Client: The target is the chemotaxis protein CheW, from the Terrabacteria group: MQIQDGKHLTFCLGKEDYGIPILQVREIIGMMDITHVPKTPSYIKGVINLRGKIIPIMDLRLKFNMNPAEYTERTCIIVVEVNVNQIKKPMGLVVDMVSEVVNIDKDEIEEALDYGAKVEGDFLTGLGKVKDKVVMLLEIEKIFDNNDFSIVFEEAKV

The starting minibinder is: DEEEEELIRMVREKFRRVVEEAEEEGREITEDDIRIAHIEVLVSSRLFHLADRAWDLFEQLWAAYQ

This is the structural model for those sequences.
């Protein structure tokens, strides 16, 4: 389990706060039209064309089996880089709202609760204490299944 | 318009601070520094629809600084 202290980008899904290391973030963009790709899990919403690059889009609410929500003016796409077979590939994550950039020191991070994190698919690397809130720190590479990216990237390649 | 003028001011101020920090630490500005600054400006301004404009401004400032 890789716990990373330092700057994090925080965001909301429903009433819960999440965070990812800012170095994994390429950019943040507002919602744009997503082109559906057939034969993908429901949480793979499709792809976008971002300045000529095709970027797959994952809806995090659906990935986490949360209730779906309508997109609003606060909805954002966080473009992250993930390692897939030793190649860095971009992926967009739809979130309800981006909150802030905060620094989280090692002594402000607690290990995720085993029963909680494992029940929810081991997406958490830890729990960050930010002011009076708990921020669930995510492991980006565990969020996606290699099959998810294989369906989108390999078919576009082949 | 007023949003774009505010964005320009925020980008210039943020870039200035990136330069100051790098010079105080005796290091060069990296692509990660600029990427992080871009994100920070967008998050604090909430002007996500202007993300490309903000990025272009950071790139112009960085190129001129080198």
């Amino acid at each position: 389990m890789q716990i990373q202290d330092g700057k994090h980008l925080t965001f909301c899904l429903g009433k819960e706060d999440y965070g990812i290391p800012i170095l994994q973030v390429r950019e943040i963009i507002g919602m744009m039209d997503i082109t559906h790709v057939p034969k993908t899990p429901s949480y793979i919403k499709g792809v976008i064309n971002l300045r000529g690059k095709i970027i797959p889009i994952m809806d995090l609410r659906l990935k986490f089996n949360m209730n779906p929500a309508e997109y609003t003016e606060r909805t954002c796409i966080i473009v992250v880089e993930v390692n897939v077979n030793q190649i860095k590939k971009p992926m967009g994550l739809v979130v309800d709202m981006v909150s802030e950039v905060v620094n989280i020191d090692k002594d402000e991070i607690e290990e995720a609760l085993d029963y909680g994190a494992k029940v929810e698919g081991d997406f958490l690397t830890g729990l960050g204490k930010v002011k009076d809130k708990v921020v669930m720190l995510l492991e980006i590479e565990k969020i996606f299944d290699n099959n998810d990216f294989s369906i989108v990237f390999e078919e576009a390649k082949v | 318009d007023e949003e774009e003028e505010e964005l320009i001011r925020m980008v210039r101020e943020k870039f200035r601070r990136v330069v100051e920090e790098a010079e105080e630490e005796g290091r060069e500005i990296t692509e990660d520094d600029i990427r992080i600054a871009h994100i920070e400006v967008l998050v604090s301004s909430r002007l996500f629809h202007l993300a490309d404009r903000a990025w272009d401004l950071f790139e112009q400032l960085w190129a001129a600084y080198q």

Consultant: All structures and binding outcomes here are computed, and none has been checked by experiment.

Client: What does H38N/W55R do to the binder?

Consultant: Neither H38, on helix 2, nor W55, on helix 3, has a steady target contact. The new design is a better predicted binder and becomes the template, the best design so far, on which trials build. N38 stays clear, while R55 lies against target R51 despite their like charges. Binder R35 gains a hydrogen bond to the backbone of target I22, and binder D32 leaves target L23. The added contacts may help, but neither substitution can be credited alone.

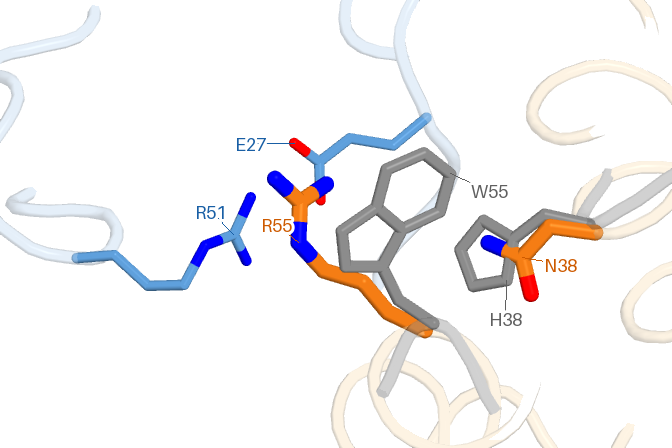
H38N/W55R with target E27 and R51, showing old side chains in gray, new ones in orange and target residues in blue. Only one of the repeated predictions is pictured each time, with dashes for its possible hydrogen bonds; the text counts only contacts that most of the models share.

Client: What about I39V/E40R, on helix 2?

Consultant: I39 packs against target I22, V25 and I28, while E40 forms a salt bridge with target K7 and touches V101. Computed binding is essentially unchanged, so the template stays. V39 loses V25, and R40 keeps V101 but brings positive charge near K7. The salt bridge appears dispensable.

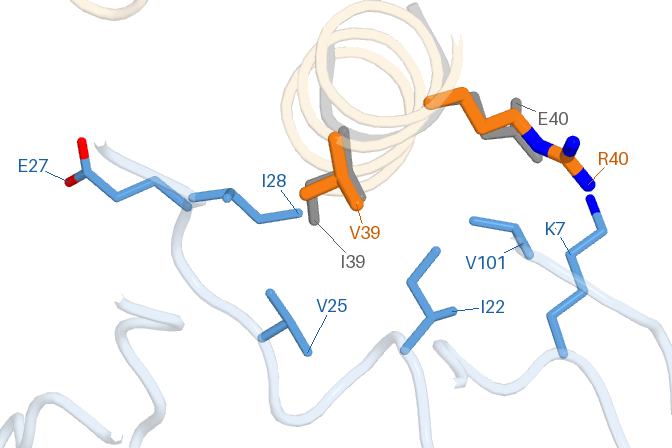
I39V/E40R with target K7, I22, V25, I28 and V101.

Client: And F48L/R55S?

Consultant: F48, in the loop before helix 3, rests on target I28, C76 and V98, and R55 on target R51. The pair ranks about the same and is not kept. L48 holds I28 and C76, while S55 has no steady contact. Apparently neither the ring nor the arginine is essential.

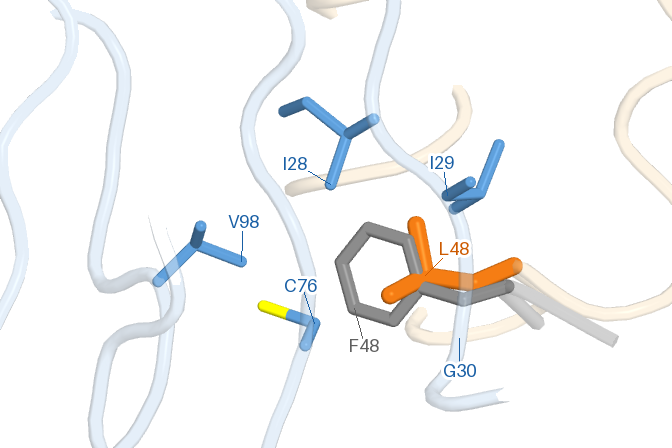
F48L with target I28, C76 and V98.

Client: How does D52E/R55A fare?

Consultant: Both original residues meet target R51 from helix 3, D52 through a salt bridge. The variant is expected to be a weaker binder. The longer E52 only grazes target L50 and R51, and A55 makes no lasting contact. Giving up both holds on R51 together may be the cost.

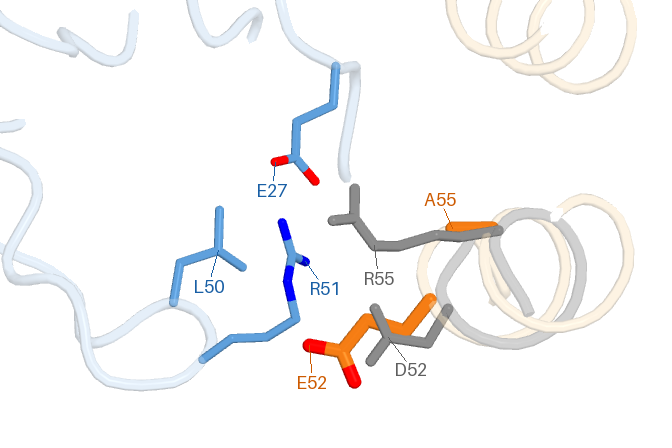
D52E/R55A with target E27, L50 and R51.

Client: What happens with I36Y/I39S?

Consultant: Both helix 2 isoleucines touch target I22, and I39 also covers V25 and I28. Computed binding goes down sharply. No reliable bound arrangement emerges, so new contacts cannot be described. A small polar serine could leave this hydrophobic patch uncovered, or tyrosine could crowd it.

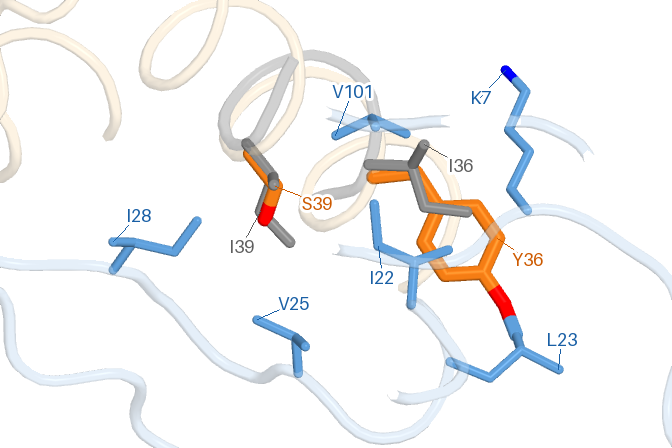
I36Y/I39S with target I22, V25 and I28.

Client: And E40T/F48T?

Consultant: E40 meets target K7 and V101, and F48 sits on target I28, C76 and V98. The calculation has no real preference, and the template stands. T40 just brushes V101. T48 keeps I28 and forms a backbone-to-backbone hydrogen bond with target G30, which may offset the lost packing.

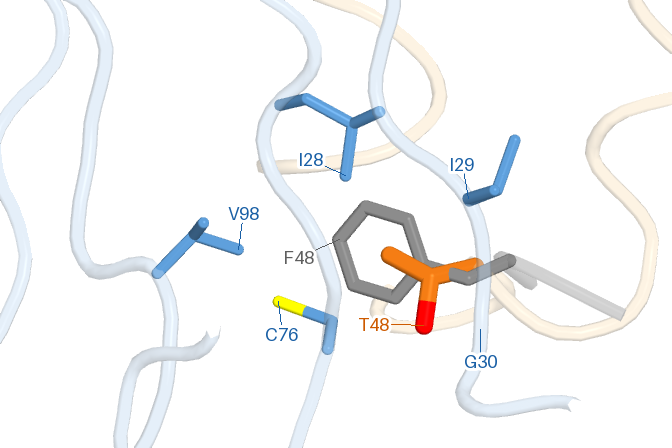
F48T with target I28, G30, C76 and V98.

Client: What comes of E6R/R35I?

Consultant: E6, on helix 1, has no steady contact. R35, on helix 2, lies against target R26 and hydrogen-bonds to the backbone of I22 and V25. This design ranks better and becomes the template. I35 gives up those bonds but still packs against R26, binder D32 regains target L23, and R6 stays clear. Replacing a positive charge beside R26 with a hydrophobic group plausibly helps, though E6R could contribute.

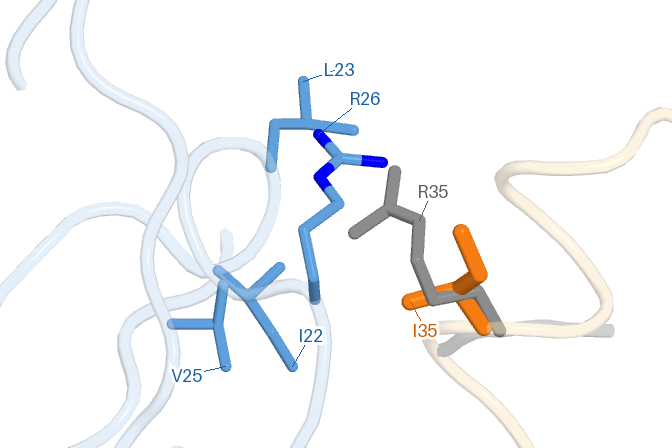
R35I with target I22, V25 and R26.

Client: How about I39Y/A51E?

Consultant: Here I39 touches target I22 and V25, and binder A51, on helix 3, skims target I28 and I29. The result is a much poorer predicted binder. Y39 adds I28 and hydrogen bonds to the backbone of target R26 and E27, but E51 presses against the like-charged E27. Binder I35 trades R26 for L23, F48 loses C76, and D52 loses its salt bridge. Bulk, repulsion or both seem to shift the binder.

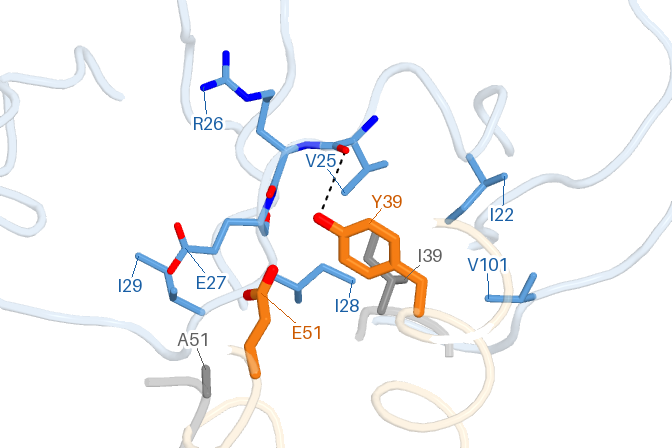
I39Y/A51E with target I22, V25, R26, E27 and I28.

Client: And I35V/F48W?

Consultant: I35 leans on target R26, and F48 on target I28, C76 and V98. The calculation disfavors the pair. Both new residues keep the same partners, so the contacts do not explain the decline.

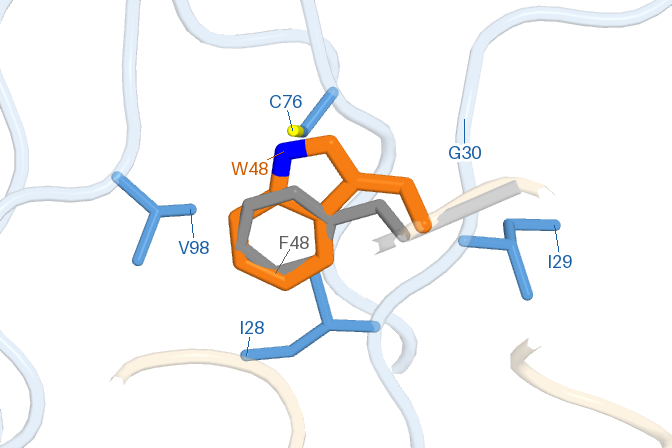
F48W with target I28, C76 and V98.

Client: What does I35Q/R46L do?

Consultant: Alongside I35's contact with target R26, the loop residue R46 hydrogen-bonds to the backbone of target V98 and S99. The variant ranks far worse. Q35 keeps R26 and bonds to the backbone of target V25, but L46 has no steady contact. Binder V43 also loses V98, and D52 nears the like-charged target E27. Polarity at 35 may be unwelcome, perhaps more so with the loop's bonds gone.

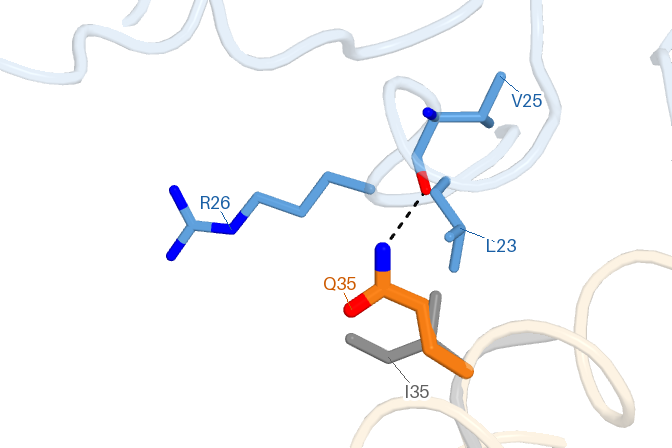
I35Q with target L23, V25 and R26.

Client: What about D32E/I35N?

Consultant: D32, on helix 2, touches target L23 and forms a salt bridge with R26, the residue I35 packs against. Computed binding goes down. E32 hardly reaches L23, and N35 bonds to the backbone of target V25, with neither holding R26. That hydrogen bond seems a poor exchange for the lost contacts.

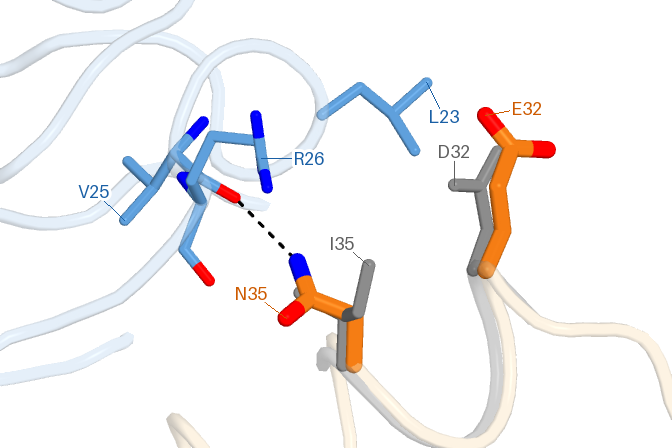
D32E/I35N with target L23, V25 and R26.

Client: And E40I/F48Y?

Consultant: E40 pairs with target K7 and touches V101, while F48 covers target I28, C76 and V98. Predicted binding holds level, as does the choice of template. I40 keeps V101, and Y48 keeps I28 and C76. Again, the contacts these positions make with K7 and V98 look optional.

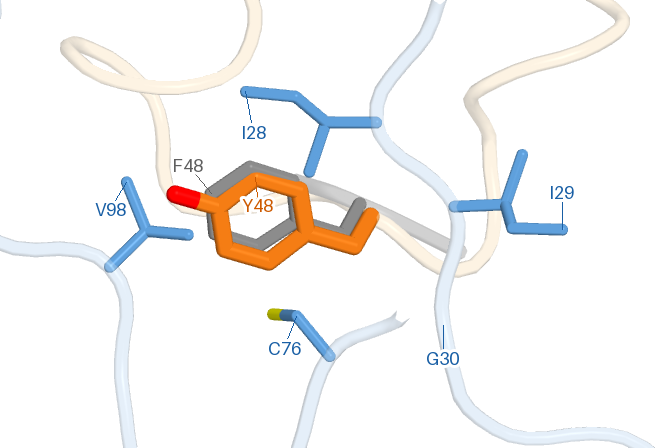
F48Y with target I28, C76 and V98.

Client: How does I36V/D52Y turn out?

Consultant: I36 touches target I22, and D52 has its salt bridge to target R51. The design ranks about even and is not adopted. V36 still reaches I22, while Y52 has no steady partner. Binder R55 gains a salt bridge with target E27, and F48 a backbone bond with G30, possibly making up for D52.

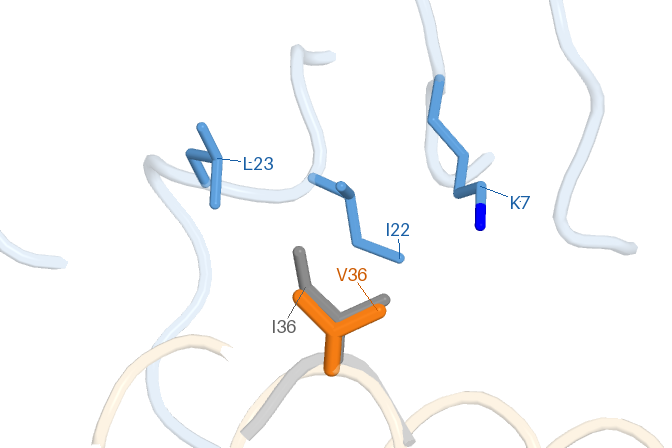
I36V with target K7, I22 and L23.

Client: What about E40L/V43H?

Consultant: E40 contacts target K7 and V101, and V43, a turn along helix 2, nestles against target V98, E100 and V101. The pair is strongly disfavored by the calculation, with no dependable placement of the binder. Since position 40 accepts arginine, threonine and isoleucine, the likelier cause is histidine, too large or polar for the valine's site.

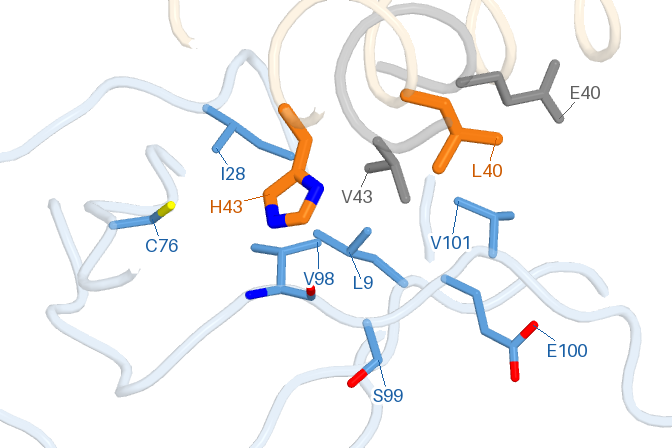
E40L/V43H with target V98, E100 and V101.

Client: And R46L/F48L?

Consultant: R46 bonds to the backbone of target V98 and S99, and F48 packs against target I28, C76 and V98. Computed binding hardly moves, so the template remains. L46 only skims target R74 and V98, and L48 keeps I28 and C76. R46's bonds therefore look expendable here, pointing to I35Q, or the combination, as the trouble in I35Q/R46L.

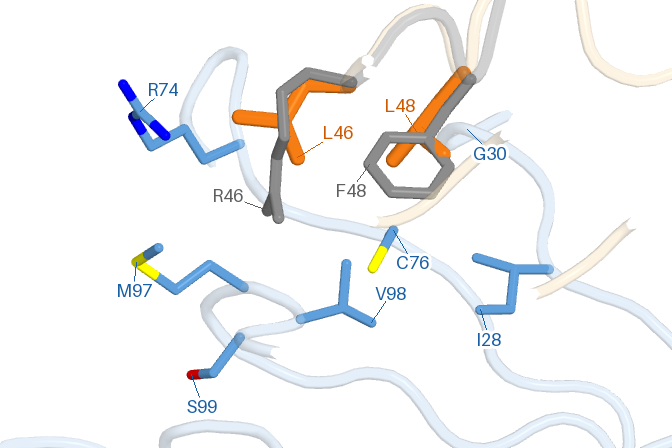
R46L/F48L with target I28, R74, C76, V98 and S99.

Client: What does L42M/F48H do?

Consultant: L42, on helix 2, scarcely reaches target I28, which F48 covers along with C76 and V98. This is expected to be a stronger binder and becomes the template. M42 packs against I28, while H48 keeps C76 and makes a backbone-to-backbone hydrogen bond with target G30. Flexible methionine may take over I28 as the loop settles against G30, though the two effects cannot be separated.

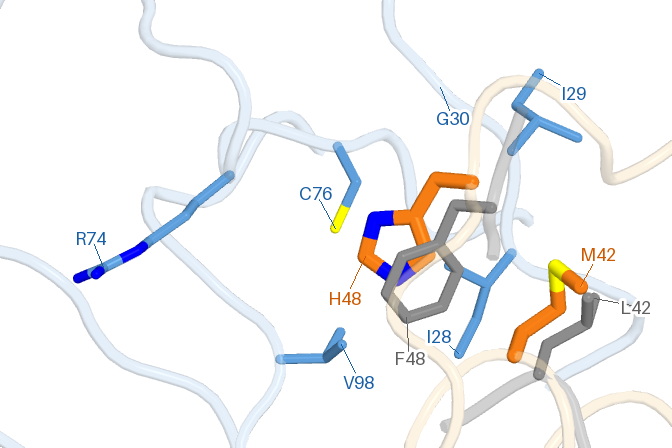
L42M/F48H with target I28, G30 and C76.

Client: And D32F/M42L?

Consultant: In this template D32 only brushes target L23, and M42 packs against target I28. The variant is a far poorer predicted binder. F32 gains no hold on L23, and L42 falls back from I28, although H48 picks up target E73 and R74. Methionine may matter especially once F48 is gone, but an exposed phenylalanine replacing an acid near target R26 could also hurt.

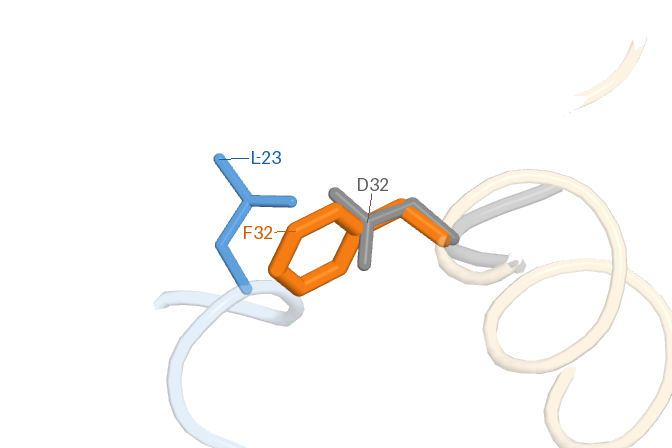
D32F with target L23.

Client: Which design is best overall?

Consultant: The one carrying E6R/R35I/H38N/L42M/F48H/W55R, which ranks far better than the start and has a confidently predicted interface: DEEEERLIRMVREKFRRVVEEAEEEGREITEDDIIIANIEVMVSSRLHHLADRARDLFEQLWAAYQ

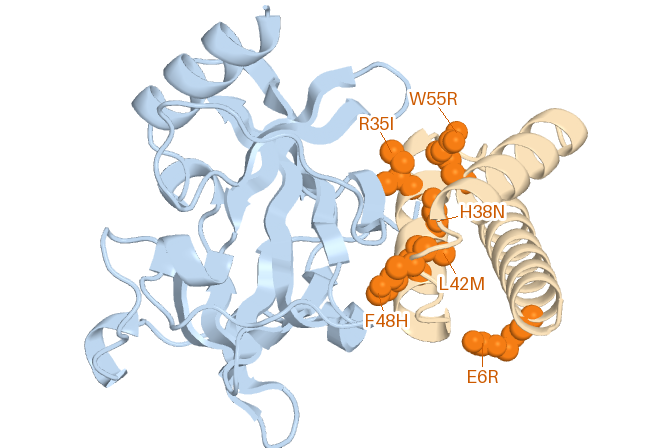
The whole final complex, with the target pale blue, the binder pale orange and side chains that differ from the start as orange spheres.

Client: So what does this target want from a binder?

Consultant: The predictions favor medium-sized hydrophobic side chains along helix 2: I35 against target R26, isoleucine or valine at 36 and 39 over the I22, V25 and I28 patch, M42 on I28, and a compact V43 by V98 and E100. In the loop, they favor H48 beside target C76 and G30, paired with M42, although position 48 accepts many residues.

Polar contacts look more negotiable. Binder E40 with target K7, R46 with the V98 and S99 backbone, and D52 with R51 can each be lost without a predicted penalty in some design. In the best design, binder E31 also forms a salt bridge with target R26.

The calculation disfavors designs with polar residues at 35, serine or tyrosine at 39, tyrosine at 36, histidine at 43, tryptophan at 48, phenylalanine at 32, an acid at 51 facing target E27, or both contacts with target R51 removed. Each comes from paired substitutions, so these are cautions rather than isolated effects.